# Fitting a minibinder to an FBD domain-containing protein

A binder for this site had to cover oily side chains, a phenylalanine and a leucine among them, while accommodating the acids, arginines and amides around them. Burying hydrocarbon generally favors association, but taking water away from polar groups costs energy unless they find new partners. The target was an FBD domain-containing protein from Panicum hallii, possibly just one domain of it, and the binder was a helical protein of 92 residues.

Target sequence: MAAFSPANSFPAFDIEKLVKLAGFYPHDFNFEEMNQLRFQLHLYIAGVRNDESFKILRNLSELSMMIVKRDMVSRYDIVCKLPVATAGVERIFFLMQ

Starting binder: MSRREFLEIAAELYDEFRPSSSRIASILRGFIKTIETTSGTVEEFLEALRGYIEEYAAEAEASGSEEDEEDVAYLRRFLRALERRVRRREAQ

The predicted pose of the binder on its target:
């Protein structure tokens, strides 16, 4: 899985593909949350591509640790509901508690 | 400008625009909810809305849907009005 891979400025990040993925989980994303998801994805990608701390990240594990370190799970709560976003983050967050 | 001030401006503008389309209302309520619950700068929120509109515009052009093009035009008017209010408030 490479949708959130950070190496080289998140080259596989694609909002439309991620929104399509969310469409397979309608119990997790109502209409308002689908629009929020789009807005949060825009905020997320613009923020991380313009942040020097994120430019050096090589893999999902390092990304997940940075997301937890920066307290970004609550900031991007709808994005973190995506299965491809949460597997690494959940594992790291769970271990750090 | 604080996120709370921006939220107030966006909500006031939403009420003034009074969108009758459920599609437009859902989009703009989702935007306002994002401002309310997600940390970000005013510039980041404005760019998120602009990006949303650009994606919608690309889909409208590809499909040739007049309804979608009208939605895009409406959203662009909202964005422009929002940007003007932000500039005016920051000039004070």
């Amino acid at each position: 899985m490479a949708a959130f891979s950070p190496a080289n400025s998140f080259p596989a990040f694609d909002i439309e593909k991620l929104v399509k993925l969310a469409g397979f989980y309608p119990h997790d994303f109502n209409f308002e949350e689908m629009n929020q998801l789009r807005f949060q994805l825009h905020l997320y990608i613009a923020g991380v591509r313009n942040d020097e701390s994120f430019k050096i990240l090589r893999n999902l594990s390092e990304l997940s640790m940075m997301i937890v370190k920066r307290d970004m799970v609550s900031r991007y709560d709808i994005v973190c509901k995506l299965p491809v976003a949460t597997a690494g983050v959940e594992r790291i967050f769970f271990l750090m508690q | 400008m604080s996120r709370r001030e921006f939220l107030e401006i966006a909500a006031e503008l939403y009420d003034e625009f009074r969108p009758s389309s459920s599609r437009i209302a859902s989009i703009l309520r989702g935007f306002i909810k994002t401002i309310e619950t997600t940390s970000g700068t005013v510039e980041e929120f404005l760019e998120a809305l602009r990006g949303y509109i650009e994606e919608y515009a690309a889909e409208a052009e590809a499909s040739g849907s007049e309804e979608d093009e009208e939605d895009v035009a409406y959203l662009r008017r909202f964005l422009r009005a929002l940007e003007r209010r932000v500039r005016r408030r920051e000039a004070q």

All structures and outcomes below were predicted by computation, and none was tested in an experiment.

At the start, the binder's second and third helices lay against target Phe39 and Leu43, and the loop between them reached target Arg75. Each candidate was made from the working design, meaning the best design so far, and every change was in the binder.

Candidate 1. In the variant with serine 39 changed to glutamine and glutamate 44 to tyrosine, predicted binding was weaker than in the starting design. Gln39 in the loop rested against target Arg75 as the serine had. Tyr44 on the third helix traded a glancing contact with target Leu43 for a hydrogen bond to target Asn50. These contacts did not explain the loss.

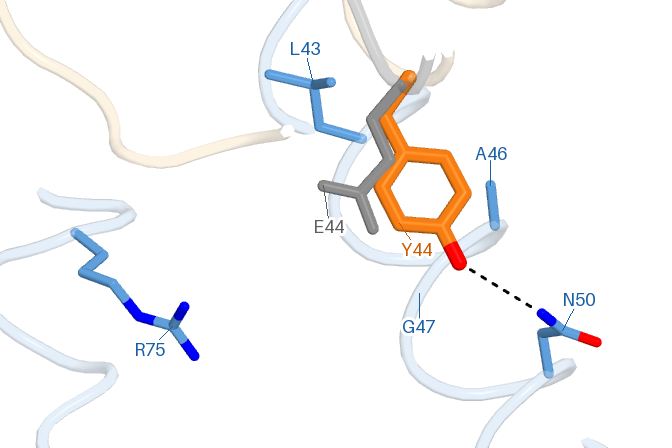
Glutamate 44 to tyrosine, with the old side chain gray, the new one orange, and target residues including Leu43 and Asn50 blue. Here and below, any dashes link polar atoms that lie close in one sampled model; a bond that most other predictions lack is treated as absent in the text.

Candidate 2. In the modelling, changing threonine 34 to valine and glutamate 90 to leucine appeared to boost binding. Thr34 on the second helix had touched target Phe39, and Val34 also reached target Gln36 and Leu43, although the nearby loop lost some contacts. Replacing a hydroxyl with a methyl plausibly suited this oily patch, but position 90 on the fourth helix could have contributed despite having no lasting target contact. Both changes were kept.

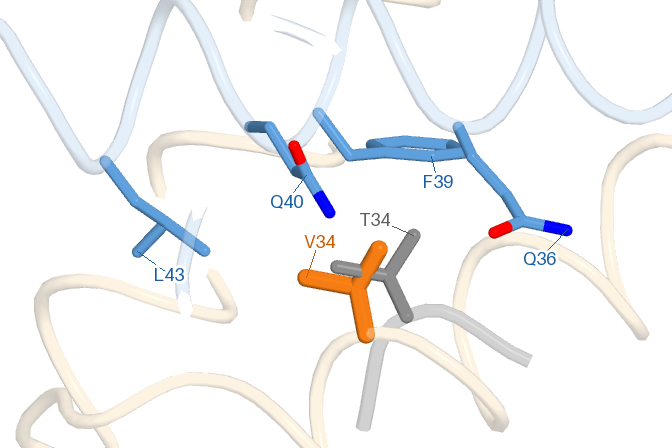
Threonine 34 to valine, with target Gln36, Phe39, Gln40 and Leu43.

Candidate 3. With serine 39 changed to aspartate and glutamate 55 to valine, the binder was expected to hold the target far less avidly. Asp39 gained a salt bridge to target Arg75. On the third helix, however, Val55 merely leaned on target Glu16, giving up the glutamate's salt bridge to target Arg38 and hydrogen bond to target His42. Those bonds may have been worth more than the new one.

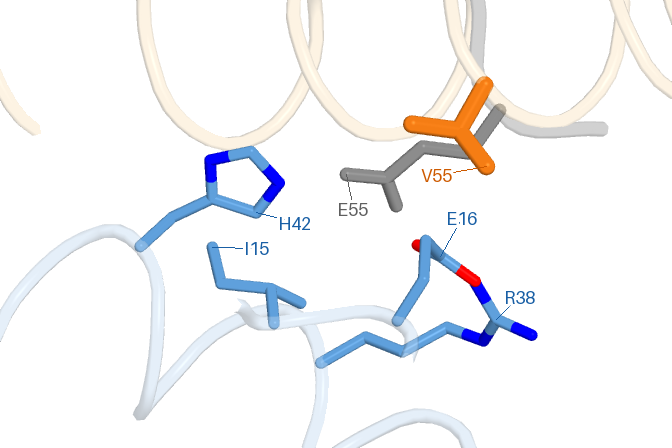
Glutamate 55 to valine, with target Glu16, Arg38 and His42.

Candidate 4. Threonine 38 to leucine and glutamate 55 to arginine made what was predicted to be a much poorer binder than the working design. In the loop, Leu38 lost the threonine's hydrogen bond to the backbone of target Arg75 and only grazed target Leu43. Arg55 bonded to target Asn35 but put a positive charge beside target Arg38, probably turning attraction into repulsion. The binder also shifted on the target.

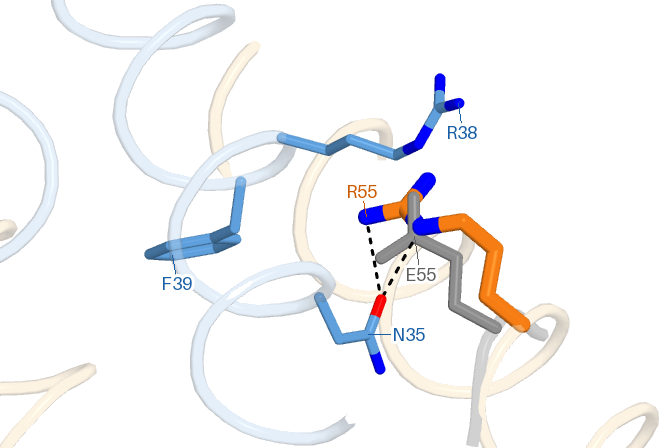
Glutamate 55 to arginine, with the old binder overlaid on the new pose beside target Asn35, Arg38 and Phe39.

Candidate 5. Compared with the working design, the binder carrying glycine 51 to glutamate and tyrosine 52 to glutamate showed a large loss of computed affinity. Both new acids on the third helix hydrogen-bonded to target His42, and Glu52 paired with target Arg38, while the tyrosine's bond to target Asn35 disappeared. Binder Glu55 lost its own bonds to that histidine and arginine, suggesting that the crowded acids competed for partners.

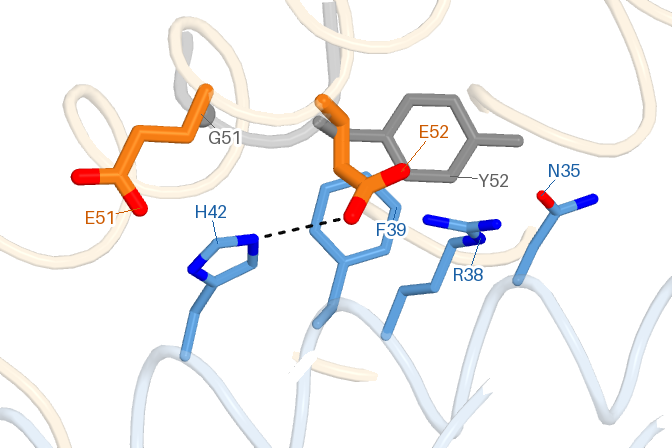
Glycine 51 and tyrosine 52 to glutamate, with target Asn35, Arg38, Phe39 and His42.

Candidate 6. In the variant with arginine 23 changed to alanine and alanine 48 to isoleucine, modelled binding was far weaker. Arg23 on the second helix had only brushed target Phe31, whereas Ala48 on the third had sat against target His42 and Leu43. Isoleucine may have been too bulky there, but the variant could not be placed reliably, so its contacts were unknown.

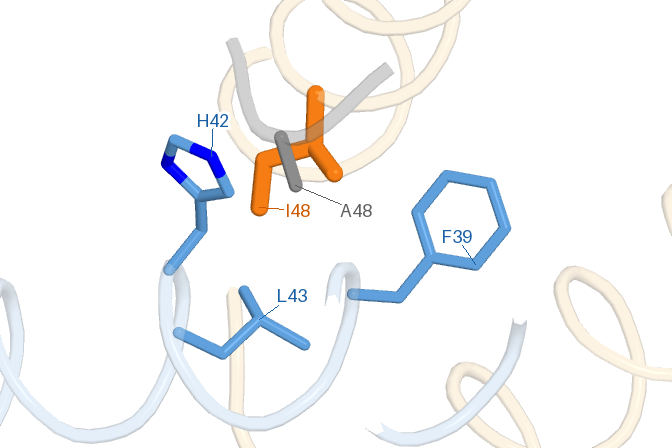
Alanine 48 to isoleucine, with target Phe39, His42 and Leu43.

Candidate 7. By the calculations, changing glutamate 36 to arginine and glutamate 59 to arginine appeared to strengthen binding. Position 36 on the second helix made no consistent target contact either way. On the third helix, Glu59 had been near target Glu16, and Arg59 was near target Arg38, exchanging one like-charge pairing for another. Binder Thr38 also lost contacts, so the interface offered no clear reason for the gain. Both arginines joined the working design.

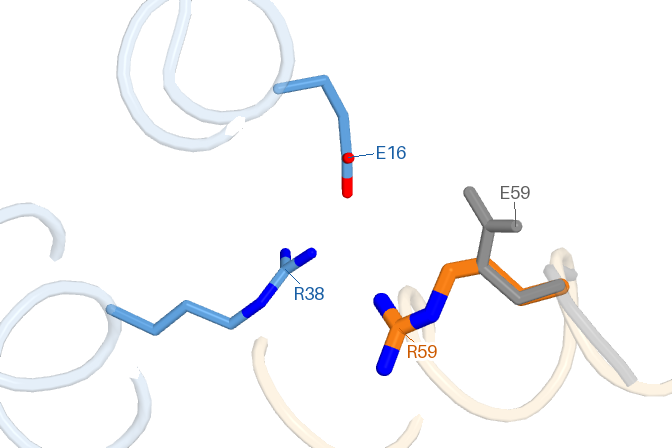
Glutamate 59 to arginine, with target Glu16 and Arg38.

Candidate 8. With alanine 48 and tyrosine 52 each changed to methionine, the binder was predicted to bind much less avidly. Ala48 had nestled against target His42 and Leu43, and Tyr52 had covered target Asn35, Arg38 and Phe39. No trustworthy arrangement emerged for the variant, leaving crowding at position 48 as only a possibility.

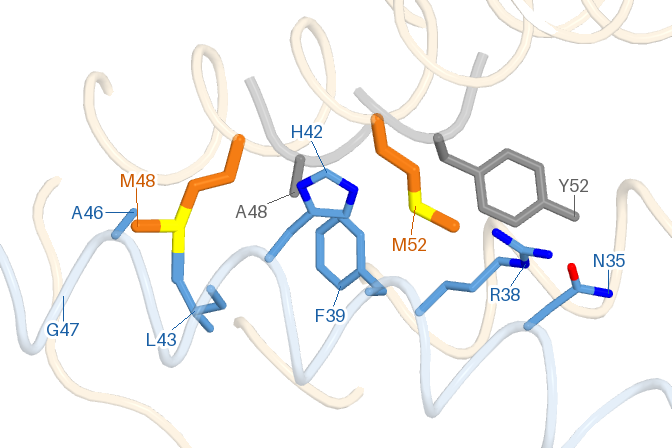
Alanine 48 and tyrosine 52 to methionine, with target residues including Arg38, Phe39, His42 and Leu43.

Candidate 9. Isoleucine 27 to leucine and serine 39 to threonine gave a far poorer binder in the predictions. Leu27 on the second helix kept the contact with target Phe39 and added target Asn35. Thr39 hydrogen-bonded to target Arg75, which the serine had scarcely reached. The interface looked richer, and nothing in it accounted for the drop.

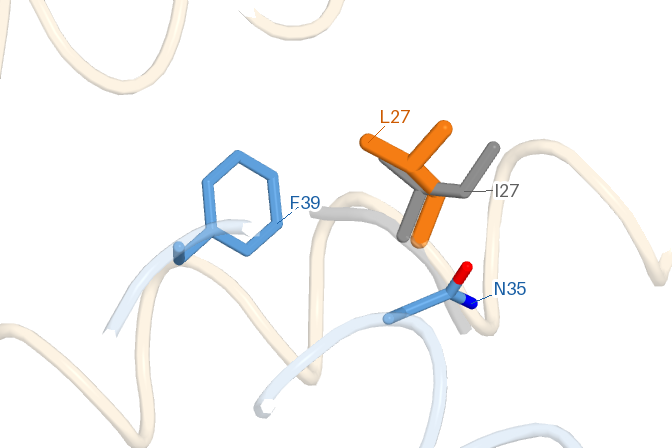
Isoleucine 27 to leucine, with target Asn35 and Phe39.

Candidate 10. Relative to the working design, the binder carrying serine 39 to aspartate and glycine 51 to serine showed a loss of predicted affinity. Asp39 again formed a salt bridge with target Arg75. Ser51 pressed on target His42, which the glycine had hardly met, and binder Ala48 lost its contact with that histidine. The added side chain may have disturbed a close fit.

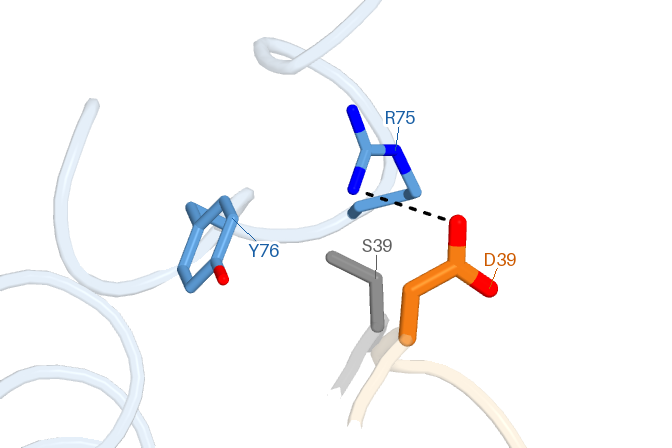
Serine 39 to aspartate, with target Arg75 and Tyr76.

Candidate 11. In the variant with threonine 38 changed to isoleucine and phenylalanine 45 to methionine, the computed hold on the target was much weaker. Thr38 had rested on target Arg75, and Phe45 on the third helix had lain against target Leu43. Removing the ring may have undermined that packing, but the new complex was too uncertain to show it.

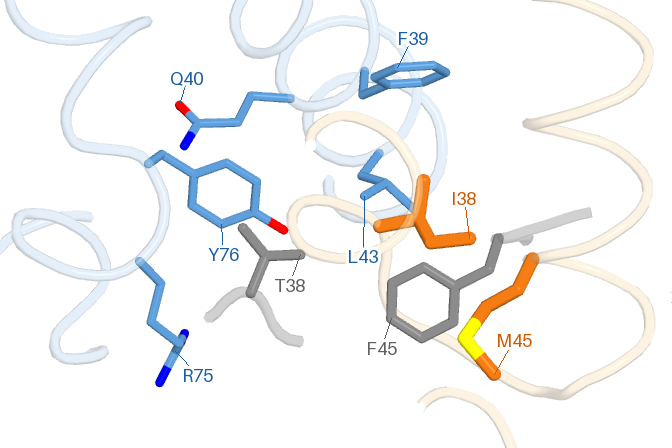
Threonine 38 to isoleucine and phenylalanine 45 to methionine, overlaid on the earlier pose, with target residues including Leu43, Arg75 and Tyr76.

Candidate 12. In the modelling, changing arginine 23 to phenylalanine and tyrosine 52 to isoleucine appeared to compromise binding severely. Phe23 made fuller contact with target Phe31 than the arginine had. Ile52 stayed on target Arg38 and Phe39, added target His42, and lost the hydrogen bond to target Asn35. The contacts did not reveal which change was costly.

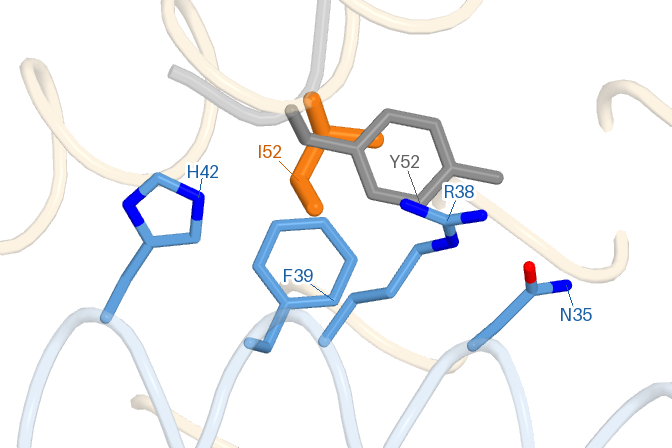
Tyrosine 52 to isoleucine, with target Asn35, Arg38, Phe39 and His42.

Candidate 13. With isoleucine 27 changed to phenylalanine and threonine 37 to tyrosine, the binder was expected to bind far less tightly. On the second helix, Ile27 had contacted target Phe39, and Thr37 had just skimmed target Arg75. The larger rings may not have fitted, though there was no dependable structure to check.

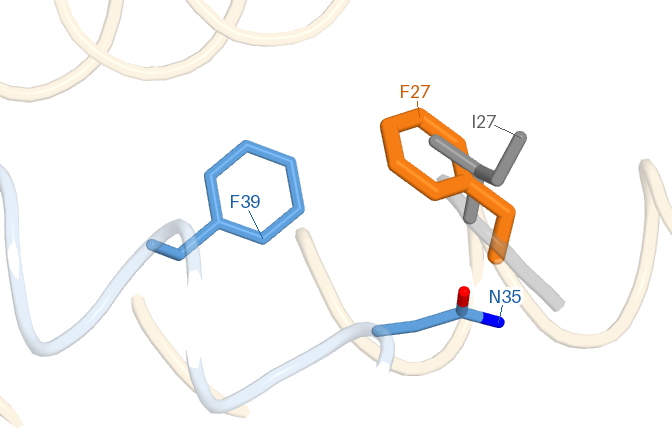
Isoleucine 27 to phenylalanine, with target Asn35 and Phe39.

Candidate 14. Tyrosine 52 to phenylalanine and arginine 59 to isoleucine yielded a binder predicted to be on par with the working design. Phe52 still covered target Asn35, Arg38 and Phe39 but could not form the tyrosine's hydrogen bond. Ile59 removed a positive charge near target Arg38. Either the hydroxyl mattered little or the changes offset each other, and neither was kept.

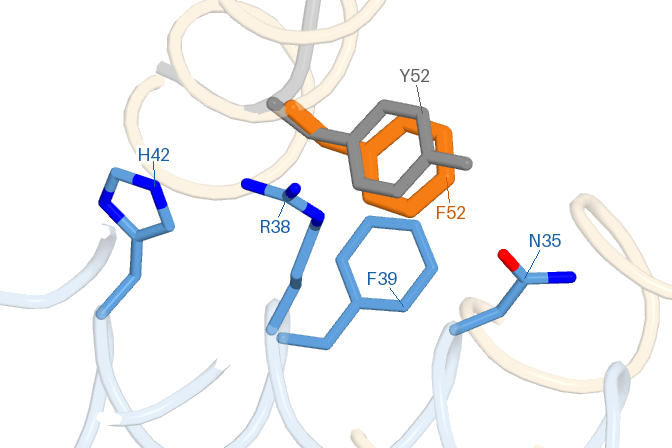
Tyrosine 52 to phenylalanine, with target Asn35, Arg38, Phe39 and His42.

Candidate 15. Compared with the working design, the binder carrying threonine 38 to valine and tyrosine 52 to valine showed a gain in predicted affinity. Position 38 moved from target Arg75 to target Leu43 and Tyr76, plausibly good company for a nonpolar side chain. Val52 let go of target Asn35 but stayed on target Arg38 and Phe39. Elsewhere, binder Ser26 gained a hydrogen bond to target Glu32, and binder Lys33 bonded to target Gln36 and formed a salt bridge with target Asp77. The benefit could not be assigned to either valine alone, and both were carried forward.

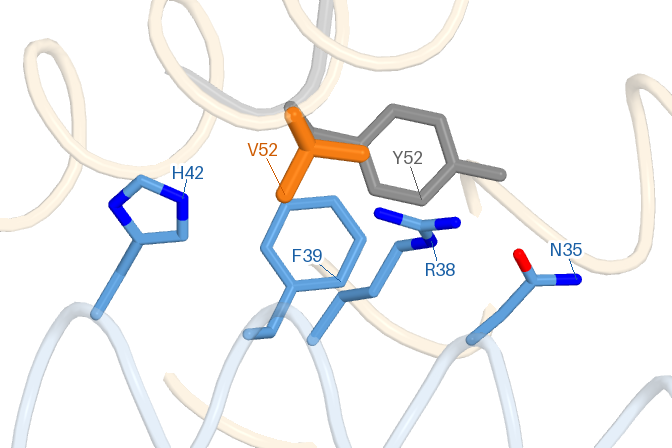
Tyrosine 52 to valine, with target Asn35, Arg38, Phe39 and His42.

Candidate 16. In the variant with phenylalanine 31 changed to aspartate and alanine 48 to threonine, modelled binding was far weaker. On the second helix, Asp31 took over the ring's contact with target Phe39, probably paying to bury a charge against hydrocarbon. Thr48 reached beyond target His42 to target Phe39 and Leu43, while binder Ser26 lost its hydrogen bonds to target Glu32 and Asn35.

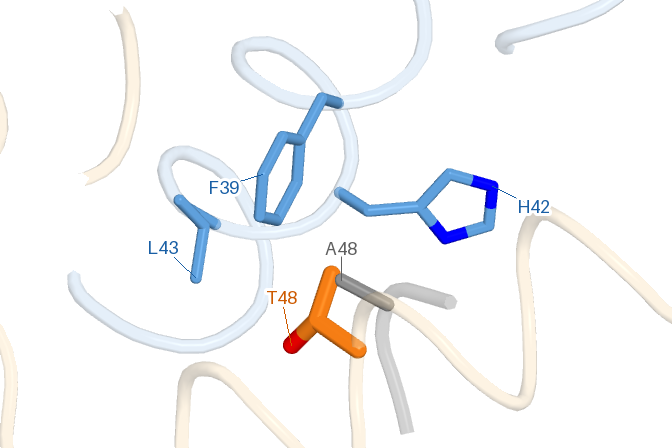
Alanine 48 to threonine, with target Phe39, His42 and Leu43.

Candidate 17. By the calculations, changing phenylalanine 31 to valine and arginine 59 to tyrosine appeared to weaken binding greatly. Binder Phe31 had lain against target Phe39, and Arg59 near target Arg38. The variant's placement was unreliable, but this second setback without the ring at position 31 hinted that its packing mattered.

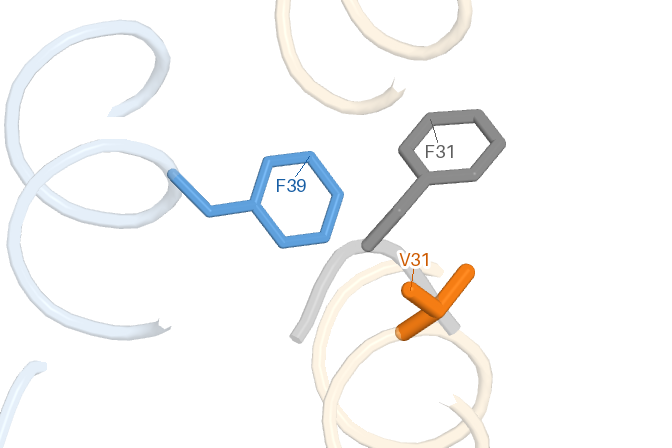
Phenylalanine 31 to valine, with target Phe39.

The best design overall was candidate 15, predicted to bind far better than the start. It carried valine at positions 34, 38 and 52, arginine at 36 and 59, and leucine at 90.

Final binder: MSRREFLEIAAELYDEFRPSSSRIASILRGFIKVIRTVSGTVEEFLEALRGVIEEYAARAEASGSEEDEEDVAYLRRFLRALERRVRRRLAQ

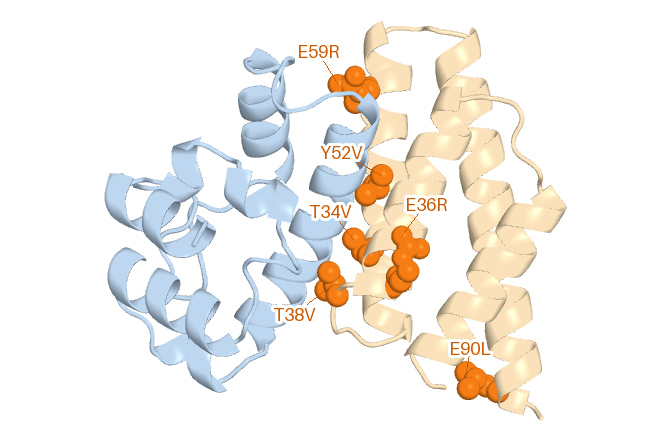
The final complex, with the target pale blue, the binder pale orange, and side chains that differ from the start as orange spheres.

For this target, the predictions favored a nonpolar center over target Phe39 and Leu43, supplied by binder Ile27, Phe31, Val34, Val38, Phe45, Leu49 and Val52. Shape seemed to count as well as oiliness. Valine at 38 and 52 belonged to a gain, whereas isoleucine at either belonged to a large loss, always alongside another change. Next to target His42, the favored binder residues remained the small Ala48 and Gly51.

Around that center, the predictions favored matched polar partners: binder Glu55 with target Arg38 and His42, binder Ser26 and Arg29 with target Glu32, binder Ser26 and Tyr56 with target Asn35, and binder Lys33 with target Gln36 and Asp77. They disfavored candidates that enlarged binder position 48 or 51, removed the ring at 31 or 45, or replaced Ile27, Ser39 or Glu55, even when a new bond appeared. Because all changes came in pairs, these preferences were inferences, but together they pointed to a snug hydrophobic center with an uncrowded polar rim.